# Fitting a minibinder to a strand edge and its neighbouring helices

An exposed β-strand edge offers backbone hydrogen bonds, but a binder that takes them must also suit the side chains all around. On this target, a PD(D/E)XK endonuclease domain-containing protein from Candidatus Levybacteria, that means covering nonpolar patches on nearby helices while accommodating charged groups that are costly to take out of water.

The target sequence is: MTHGVLPGIIAIVNTKRKGSLAVGEAIAYFTKNENSVLIPVSDCDKYDLAIDRDGIIKRIQCKYSNDNEPSGAFIVDLRTFGGYREKTYYAKYLKDDFDLLFVYCSNGDKYLIPMEKILGKSHLALGVKSWNEYKC

The starting binder, 69 residues long, is: RWIRLTARSPEDLVERLARSGSARALRYAIALVAAFYKLSSSSSSSSDDEAKFESLLRRLLRRYRRRSQ

The two are predicted to dock like this:
Amino acid sequence: MTHGVLPGIIAIVNTKRKGSLAVGEAIAYFTKNENSVLIPVSDCDKYDLAIDRDGIIKRIQCKYSNDNEPSGAFIVDLRTFGGYREKTYYAKYLKDDFDLLFVYCSNGDKYLIPMEKILGKSHLALGVKSWNEYKC
Amino acid sequence: RWIRLTARSPEDLVERLARSGSARALRYAIALVAAFYKLSSSSSSSSDDEAKFESLLRRLLRRYRRRSQ
Repeated sequence: MTHGVLPGIIAIVNTKRKGSLAVGEAIAYFTKNENSVLIPVSDCDKYDLAIDRDGIIKRIQCKYSNDNEPSGAFIVDLRTFGGYREKTYYAKYLKDDFDLLFVYCSNGDKYLIPMEKILGKSHLALGVKSWNEYKC
Repeated sequence: RWIRLTARSPEDLVERLARSGSARALRYAIALVAAFYKLSSSSSSSSDDEAKFESLLRRLLRRYRRRSQ
């Protein structure tokens, strides 16, 4: 590893709460799996990127988790915060915010989860049986 | 408005993001280099790939630092 550049990487990823590491992993993953990746230029959108596969576009929110429980499960916080948009800490995702959730866990595991599976949830615990089918 | 990335060389993907002029795209370029670096480090394929990604990362961090000034 280039030790002289590691502090710069840490500074960039540590100043971003929305999973900058996860976005890099998502781009690498999707471009290798027959998708075009679409990066929104404007920061107004409620998703981090989109994918285009055979003309079908899906909007992707990316999350990074290094918060694992003793069981080995990785916790993902799905709440929106009111200090940012005056929303409560316990607010549902809006179904039109994005189509898929991409999660990168610090152990290298990746998940791609449809929005309809996470609606109404405040968090996920990844690495338990119920979510294993979305591992990618 | 979108920046479209299709599968090409890792360097080409990073460069397209970095040259776009978007602050978001530059952050994404840095994150992408980190992803490719981890992939090349876990592979037996090439130390040349690691040196290549180090060079790209140094250029991107210099650009990022100047933009933040």

The binder's first strand pairs with the target's edge from V37 to V41. Its second helix crosses the target helix bearing V23, I27 and A28, and its third lies near target V5, I9 and I12. Every structure and outcome described here comes from computational prediction, not from measurement. Each trial alters the parent sequence, meaning the best design so far, and is compared with it.

## The helical flank and the paired strand

Trial 1 makes the substitutions Y37L+L61P. Binder Y37, in the second helix, only grazes target T2, while L61, in the third, brushes target V5, I9 and I12. Predicted binding is essentially unchanged, and the parent sequence stays. Binder L37 and F53 now rest against target L6, and P61 has no lasting contact. Proline usually disturbs a helix, so this part of the third helix may contribute little.

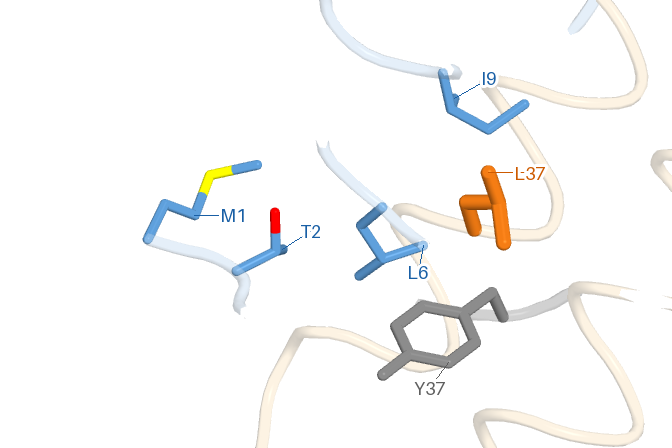
Binder Y37L is shown near target T2, L6 and I9, with the old side chain gray, the new one orange and target residues blue. Each close-up shows one of several predicted models, with close polar atoms joined by dashes; the description keeps to bonds found in a majority of the models.

Trial 2, R1T+L5I, changes both ends of the paired segment. Binder R1 and L5 make backbone hydrogen bonds to target V41 and V37, and lean on target V41 and I39, respectively. The modelled interaction holds level, so neither substitution is kept. T1 and I5 lose that packing but retain the backbone bonds, plausibly because β-branched residues suit an extended chain.

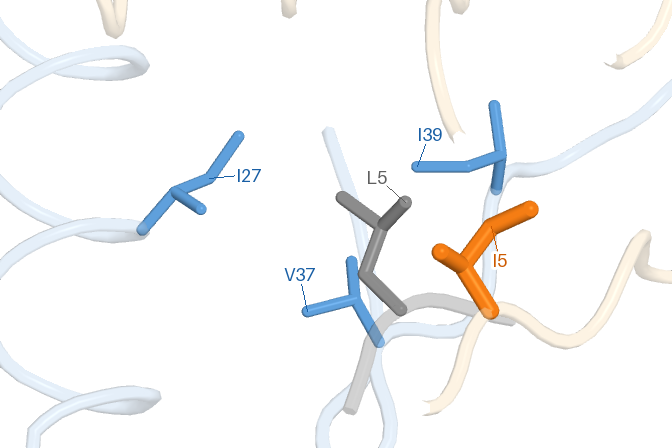
Binder L5I is shown with target I27, V37 and I39.

## Around the acidic loop

In trial 3, R24E reverses a charge on the second helix. Binder R24 forms a salt bridge with target D43 and hydrogen bonds to the backbone of target P40 and S42. The variant is predicted to bind far more weakly and is discarded. No reliable bound arrangement emerges. Glutamate cannot donate hydrogen bonds to backbone carbonyls, and the aspartate probably repels it.

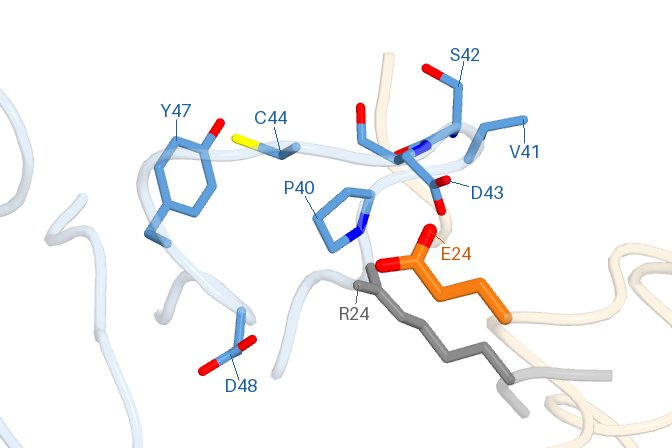
Binder R24E is shown beside target P40, S42, D43 and D48.

Trial 4, Y28F, removes a hydroxyl. Binder Y28 lays its ring against target V23, I27 and I39 and hydrogen-bonds to the backbone of target D48. This substitution is predicted to impair binding severely, and tyrosine stays. The variant cannot be placed with confidence. Since the ring survives, the polar tip appears important, perhaps for satisfying a backbone group that the binder covers.

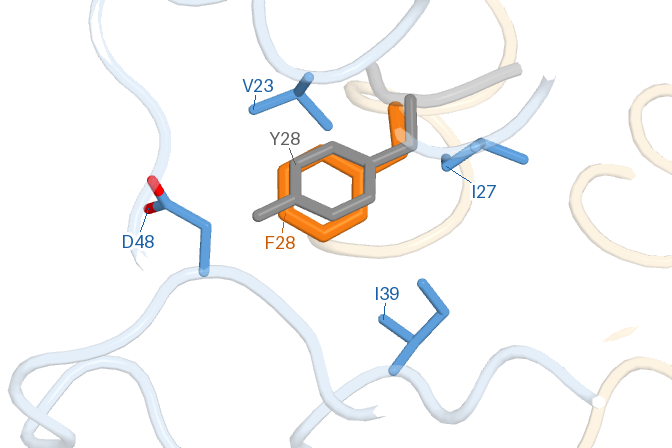
Binder Y28F is shown among target V23, I27, I39 and D48.

Trial 5 tests W2V on the binder's strand, where tryptophan spreads over target L38, I39, P40, Y47 and A50. The modelled interaction gets stronger, and W2V enters the parent sequence. V2 touches only target L38, and binder R24 stops packing against target P40, so the contacts do not explain the gain. One possibility is that valine's preference for β-structure steadies the pairing.

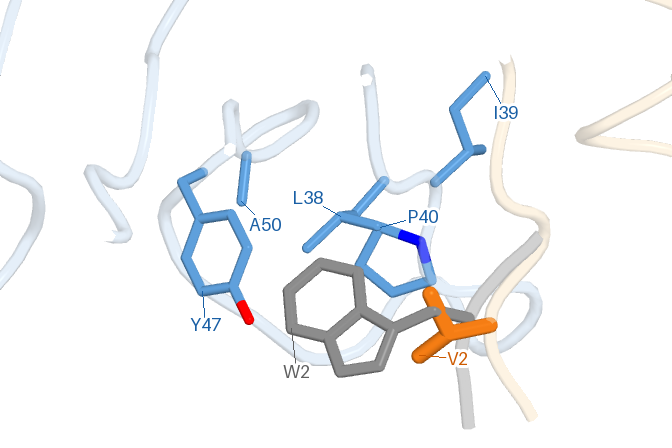
Binder W2V is shown with target L38, I39, P40, Y47 and A50.

Trial 6 is R24T. In the current parent sequence, binder R24 pairs with target D43 and bonds to the target backbone at P40, S42, Y47 and D48. Weaker binding is predicted, so arginine remains. T24 makes no persistent contact with the target. The loss is milder than with glutamate, suggesting that a short neutral residue forfeits the arginine's bonds while an acidic one adds repulsion.

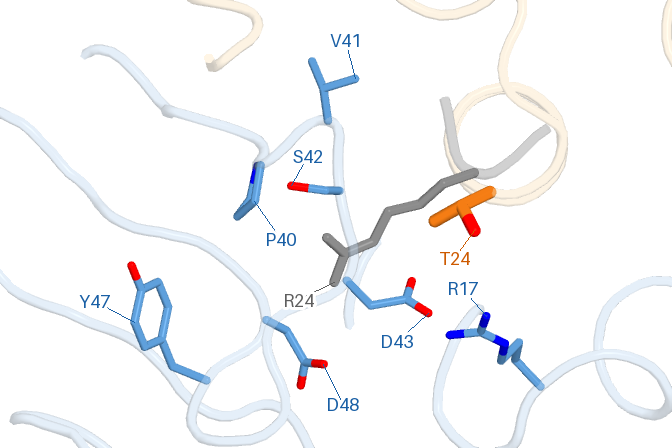
Binder R24T is shown near target P40, S42, D43, Y47 and D48.

Trial 7, R1K, exchanges basic residues where the binder packs against target V41 and bonds to its backbone. Predicted binding hardly moves, and R1 is retained. K1 makes the same contacts. Together with the earlier threonine, this suggests that the position works mainly through its backbone.

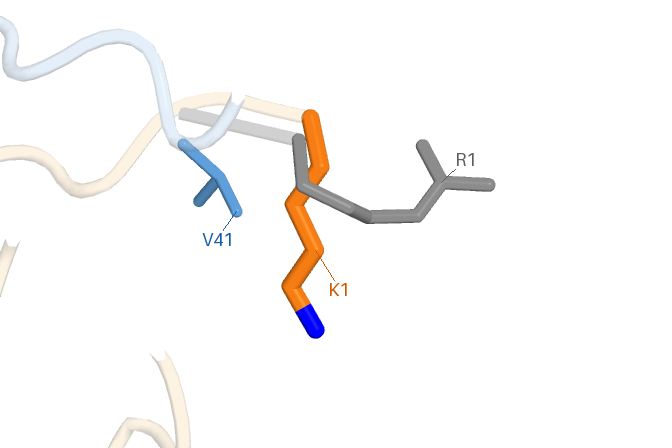
Binder R1K is shown next to target V41.

## The nonpolar surfaces

Trial 8 introduces large aromatic residues with L17W+L57Y. Binder L17, in the first helix, lightly contacts target I27 and I39, while L57, in the third, sits against target I9. The modelled interaction gets much weaker, and both are dropped. There is no trustworthy complex to inspect. Either ring could crowd the interface or the binder's own core, and the trial cannot separate their effects.

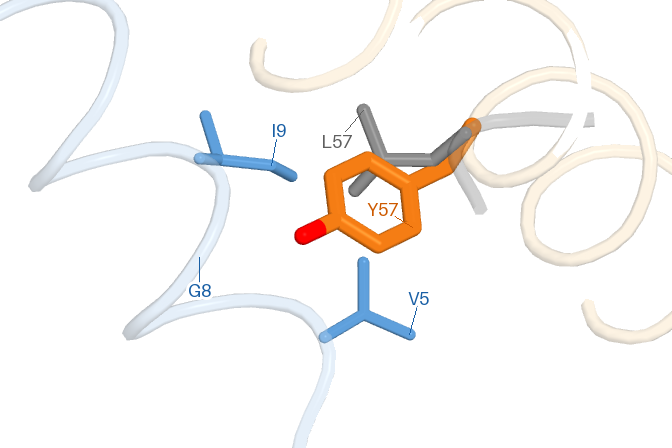
Binder L57Y is overlaid on the parent's pose near target V5, G8 and I9.

Trial 9, Y28H, revisits the binder tyrosine that spans target V23, I27 and I39 and reaches the backbone of target D48. The variant is predicted to bind more weakly and is set aside. H28 keeps target V23 and hydrogen-bonds to target S20, but loses the other partners. Histidine does less predicted harm than phenylalanine, so a polar group may help here, with tyrosine best combining polarity and reach.

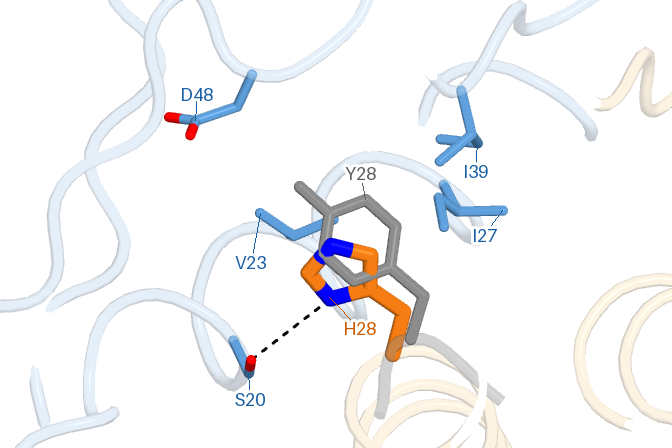
Binder Y28H is shown with target S20, V23, I27, I39 and D48.

Trial 10 makes L13P+L32Q. Binder L13, in the first helix, meets target T31, and L32, in the second, covers target I27 and A28. The pair is predicted to impair binding greatly, so both leucines stay. The binder's placement becomes uncertain. Proline may break the first helix, glutamine may bury an unsatisfied amide on a nonpolar patch, or both may happen.

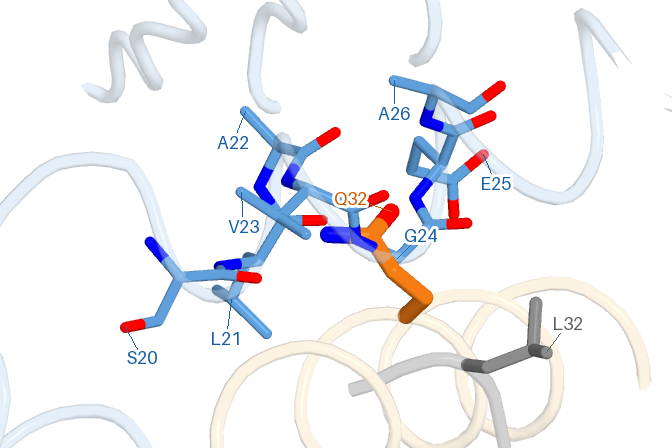
Binder L32Q is overlaid on the parent's pose beside target residues S20 to A26.

Trial 11, L5N, alters the binder strand residue whose backbone bonds to target V37. Predicted binding becomes far weaker, and the substitution is rejected. No dependable binding mode is found. Isoleucine is tolerated here in trial 2, so the position probably needs a nonpolar side chain to shelter the pairing or support the fold. A residue that bonds through its backbone can still be selective about its side chain.

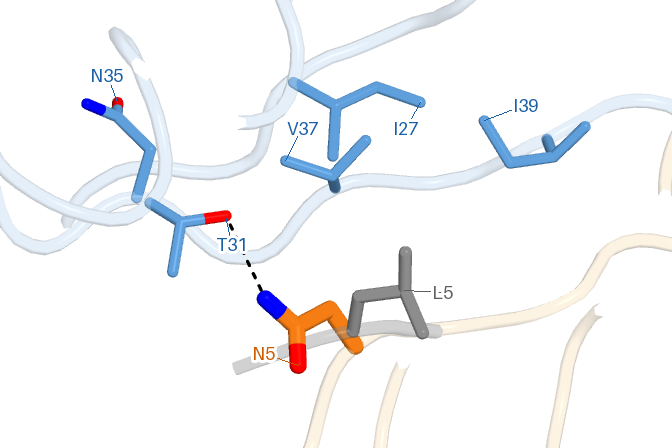
Binder L5N is shown among target I27, T31, V37 and I39.

## The target's helices and their charged borders

Trial 12 makes K38R+L57E. Binder K38, in the second helix, hydrogen-bonds to target Y104, and binder L57 contacts target I9. This design is predicted to bind more tightly, and both substitutions join W2V in the parent sequence. R38 forms a salt bridge with target E25, despite lying near the positive target K110. E57 packs against target L6 and G8 and hydrogen-bonds to the backbone of target G8 and I9. Backbone NH groups at the start of a helix often lack partners, so the carboxylate may act as a cap. Either substitution, or both, could account for the gain.

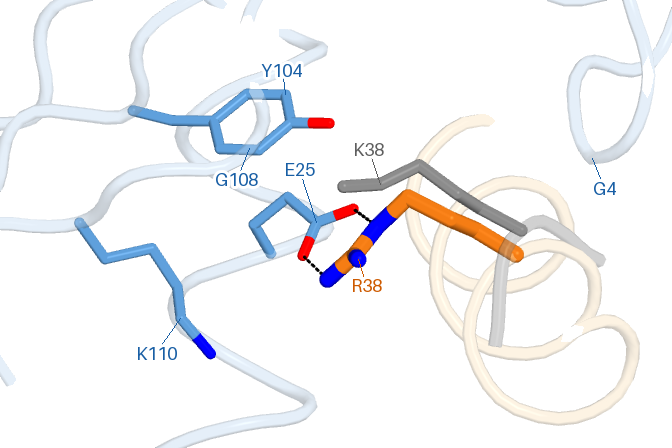
Binder K38R is shown with target E25, Y104 and K110.

Trial 13, A31G, removes a methyl group that the second helix rests on target S20. The modelled interaction is about as strong as before, and alanine stays. G31 only skims target S20 and G24, while binder R27 shifts from target R17 to K16 and binder Y28 gains contact with target I27. Such adjustments may make up for the missing methyl.

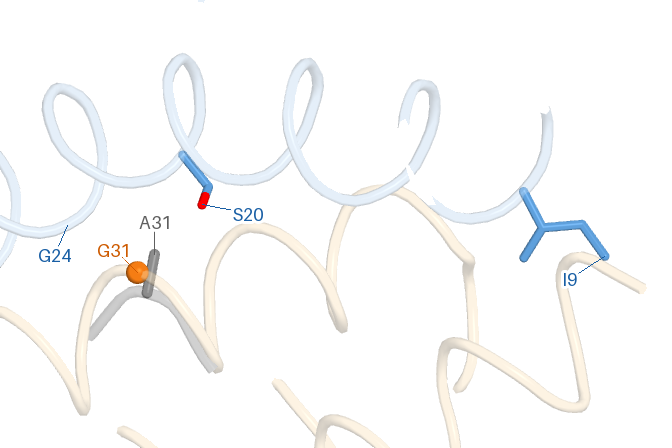
Binder A31G is shown near target I9, S20 and G24.

Trial 14 tests L17I+R27E. Binder L17 is at the edge of contact with target I27 and I39. Binder R27 hydrogen-bonds to target S20 and lies against the like-charged target R17. The combination is predicted to impair binding and is not carried forward. Yet I17 now packs against both isoleucines, and E27 keeps the serine bond while forming a salt bridge with target R17. Elsewhere, binder R24 loses a salt bridge to target D48, so the local gains may come at the expense of the overall fit.

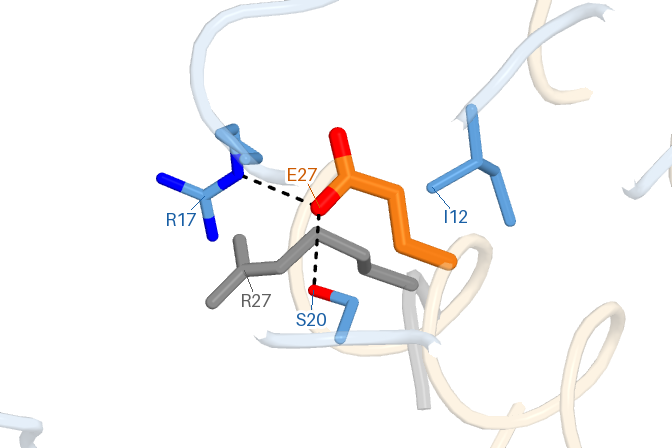
Binder R27E is shown with target I12, R17 and S20.

## The polar side of the strand

Trial 15, R4L, replaces a binder arginine that hydrogen-bonds to target S36, lies along target L38 and forms a salt bridge with target D52. The modelled interaction gets weaker, so R4 is kept. Leucine preserves only the packing against target L38. It can apparently stand in for the arginine's hydrocarbon stem but not for its charged tip.

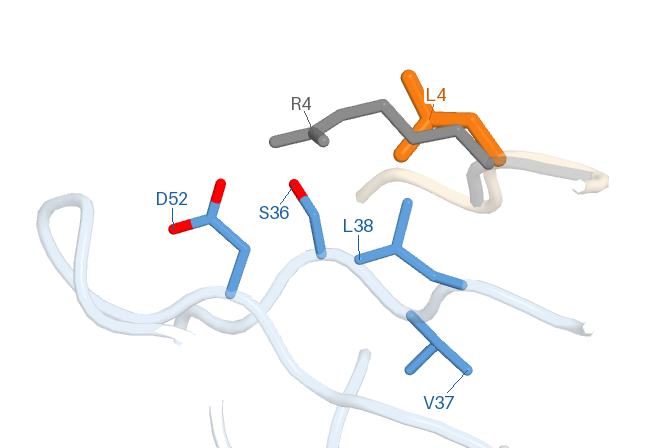
Binder R4L is shown beside target S36, L38 and D52.

## Along the binder's second helix

Trial 16 makes R27E+F36M, changing the binder arginine beside target R17 and S20 and the phenylalanine that covers target A28. The variant is predicted to bind more weakly, leaving the parent sequence in place. E27 now pairs with target K16, while M36 finds no stable contact. Losing the aromatic packing is a plausible cause, though neither substitution is tested alone.

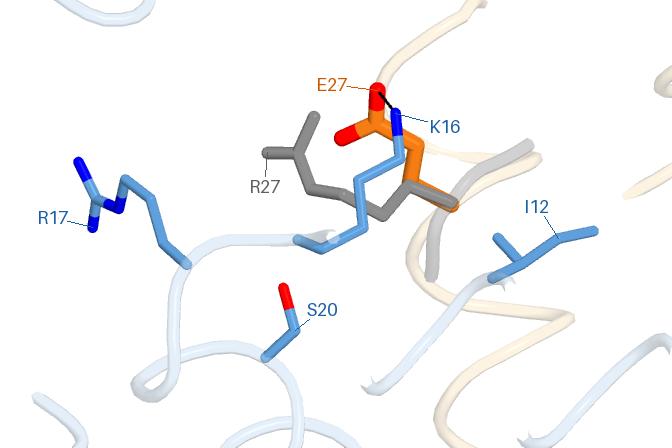
Binder R27E is shown near target I12, K16, R17 and S20.

Trial 17, R27E+A34M, changes the same arginine along with a binder alanine that touches target I9. No clear change in binding is predicted, and the pair is not adopted. M34 reaches target I9 and I10, while E27 has no consistent partner. Across its trials, E27 pairs with target R17, target K16 or nothing, never with a predicted gain. This suggests that an exposed salt bridge adds little here.

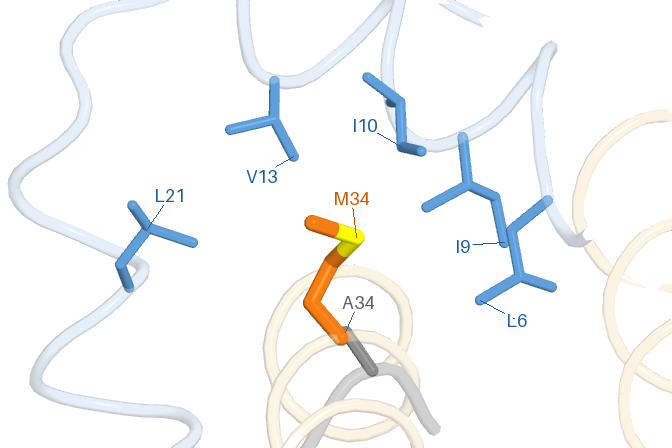
Binder A34M is shown among target L6, I9, I10, V13 and L21.

Trial 18 makes S22N+A35V. Binder S22, in a loop, just reaches target V41, and binder A35 sits against target E25. The modelled interaction weakens, and neither substitution is retained. N22 packs against target V41 and V35 against target G24 and E25, so the added contact does not account for the result. Valine may be too bulky between the helices, or less suited to a helix than alanine, but the asparagine could also be responsible.

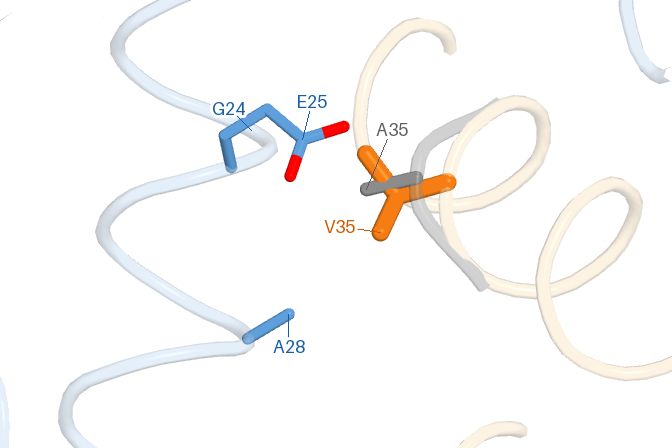
Binder A35V is shown facing target G24, E25 and A28.

## The interface as a whole

The best design carries W2V+K38R+L57E. It is predicted to bind more tightly than the starting binder, with a confidently modelled interface.

Its sequence is: RVIRLTARSPEDLVERLARSGSARALRYAIALVAAFYRLSSSSSSSSDDEAKFESLERRLLRRYRRRSQ

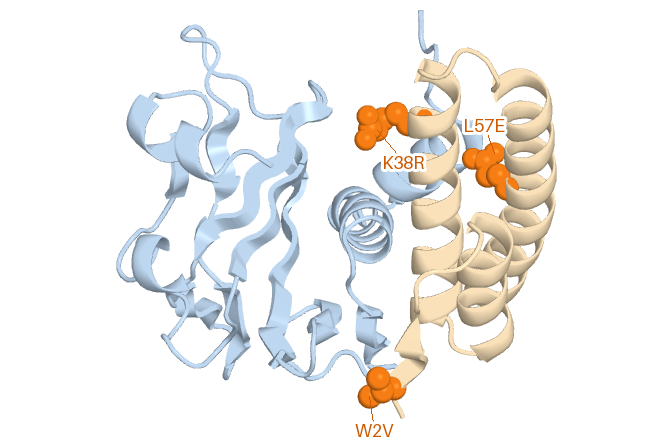
The final complex is shown with the target pale blue, the binder pale orange and the side chains changed by W2V+K38R+L57E as orange spheres.

Along the target's strand edge, the predictions favor backbone pairing through binder positions 1, 3 and 5. Position 1 is permissive, position 2 does better with valine than tryptophan, and position 5 accepts leucine or isoleucine. Arginine at position 4 adds a link to target D52.

On the second helix, they favor a long, positive hydrogen-bond donor at position 24 for the acidic loop, and tyrosine at 28, although its bond to target D48 is absent from the final model. Evidence from paired substitutions supports keeping binder L13, L32 and F36 against the target helix and a small residue at 35. It also supports R38 together with E57, which engage target E25 and the backbone of target G8 and I9, respectively.

The predictions disfavor an acidic or short residue at binder position 24, phenylalanine or histidine at 28, asparagine at 5 and leucine at 4. They also caution against choosing a substitution merely because it adds contact or a salt bridge, since neither reliably strengthens the modelled interaction.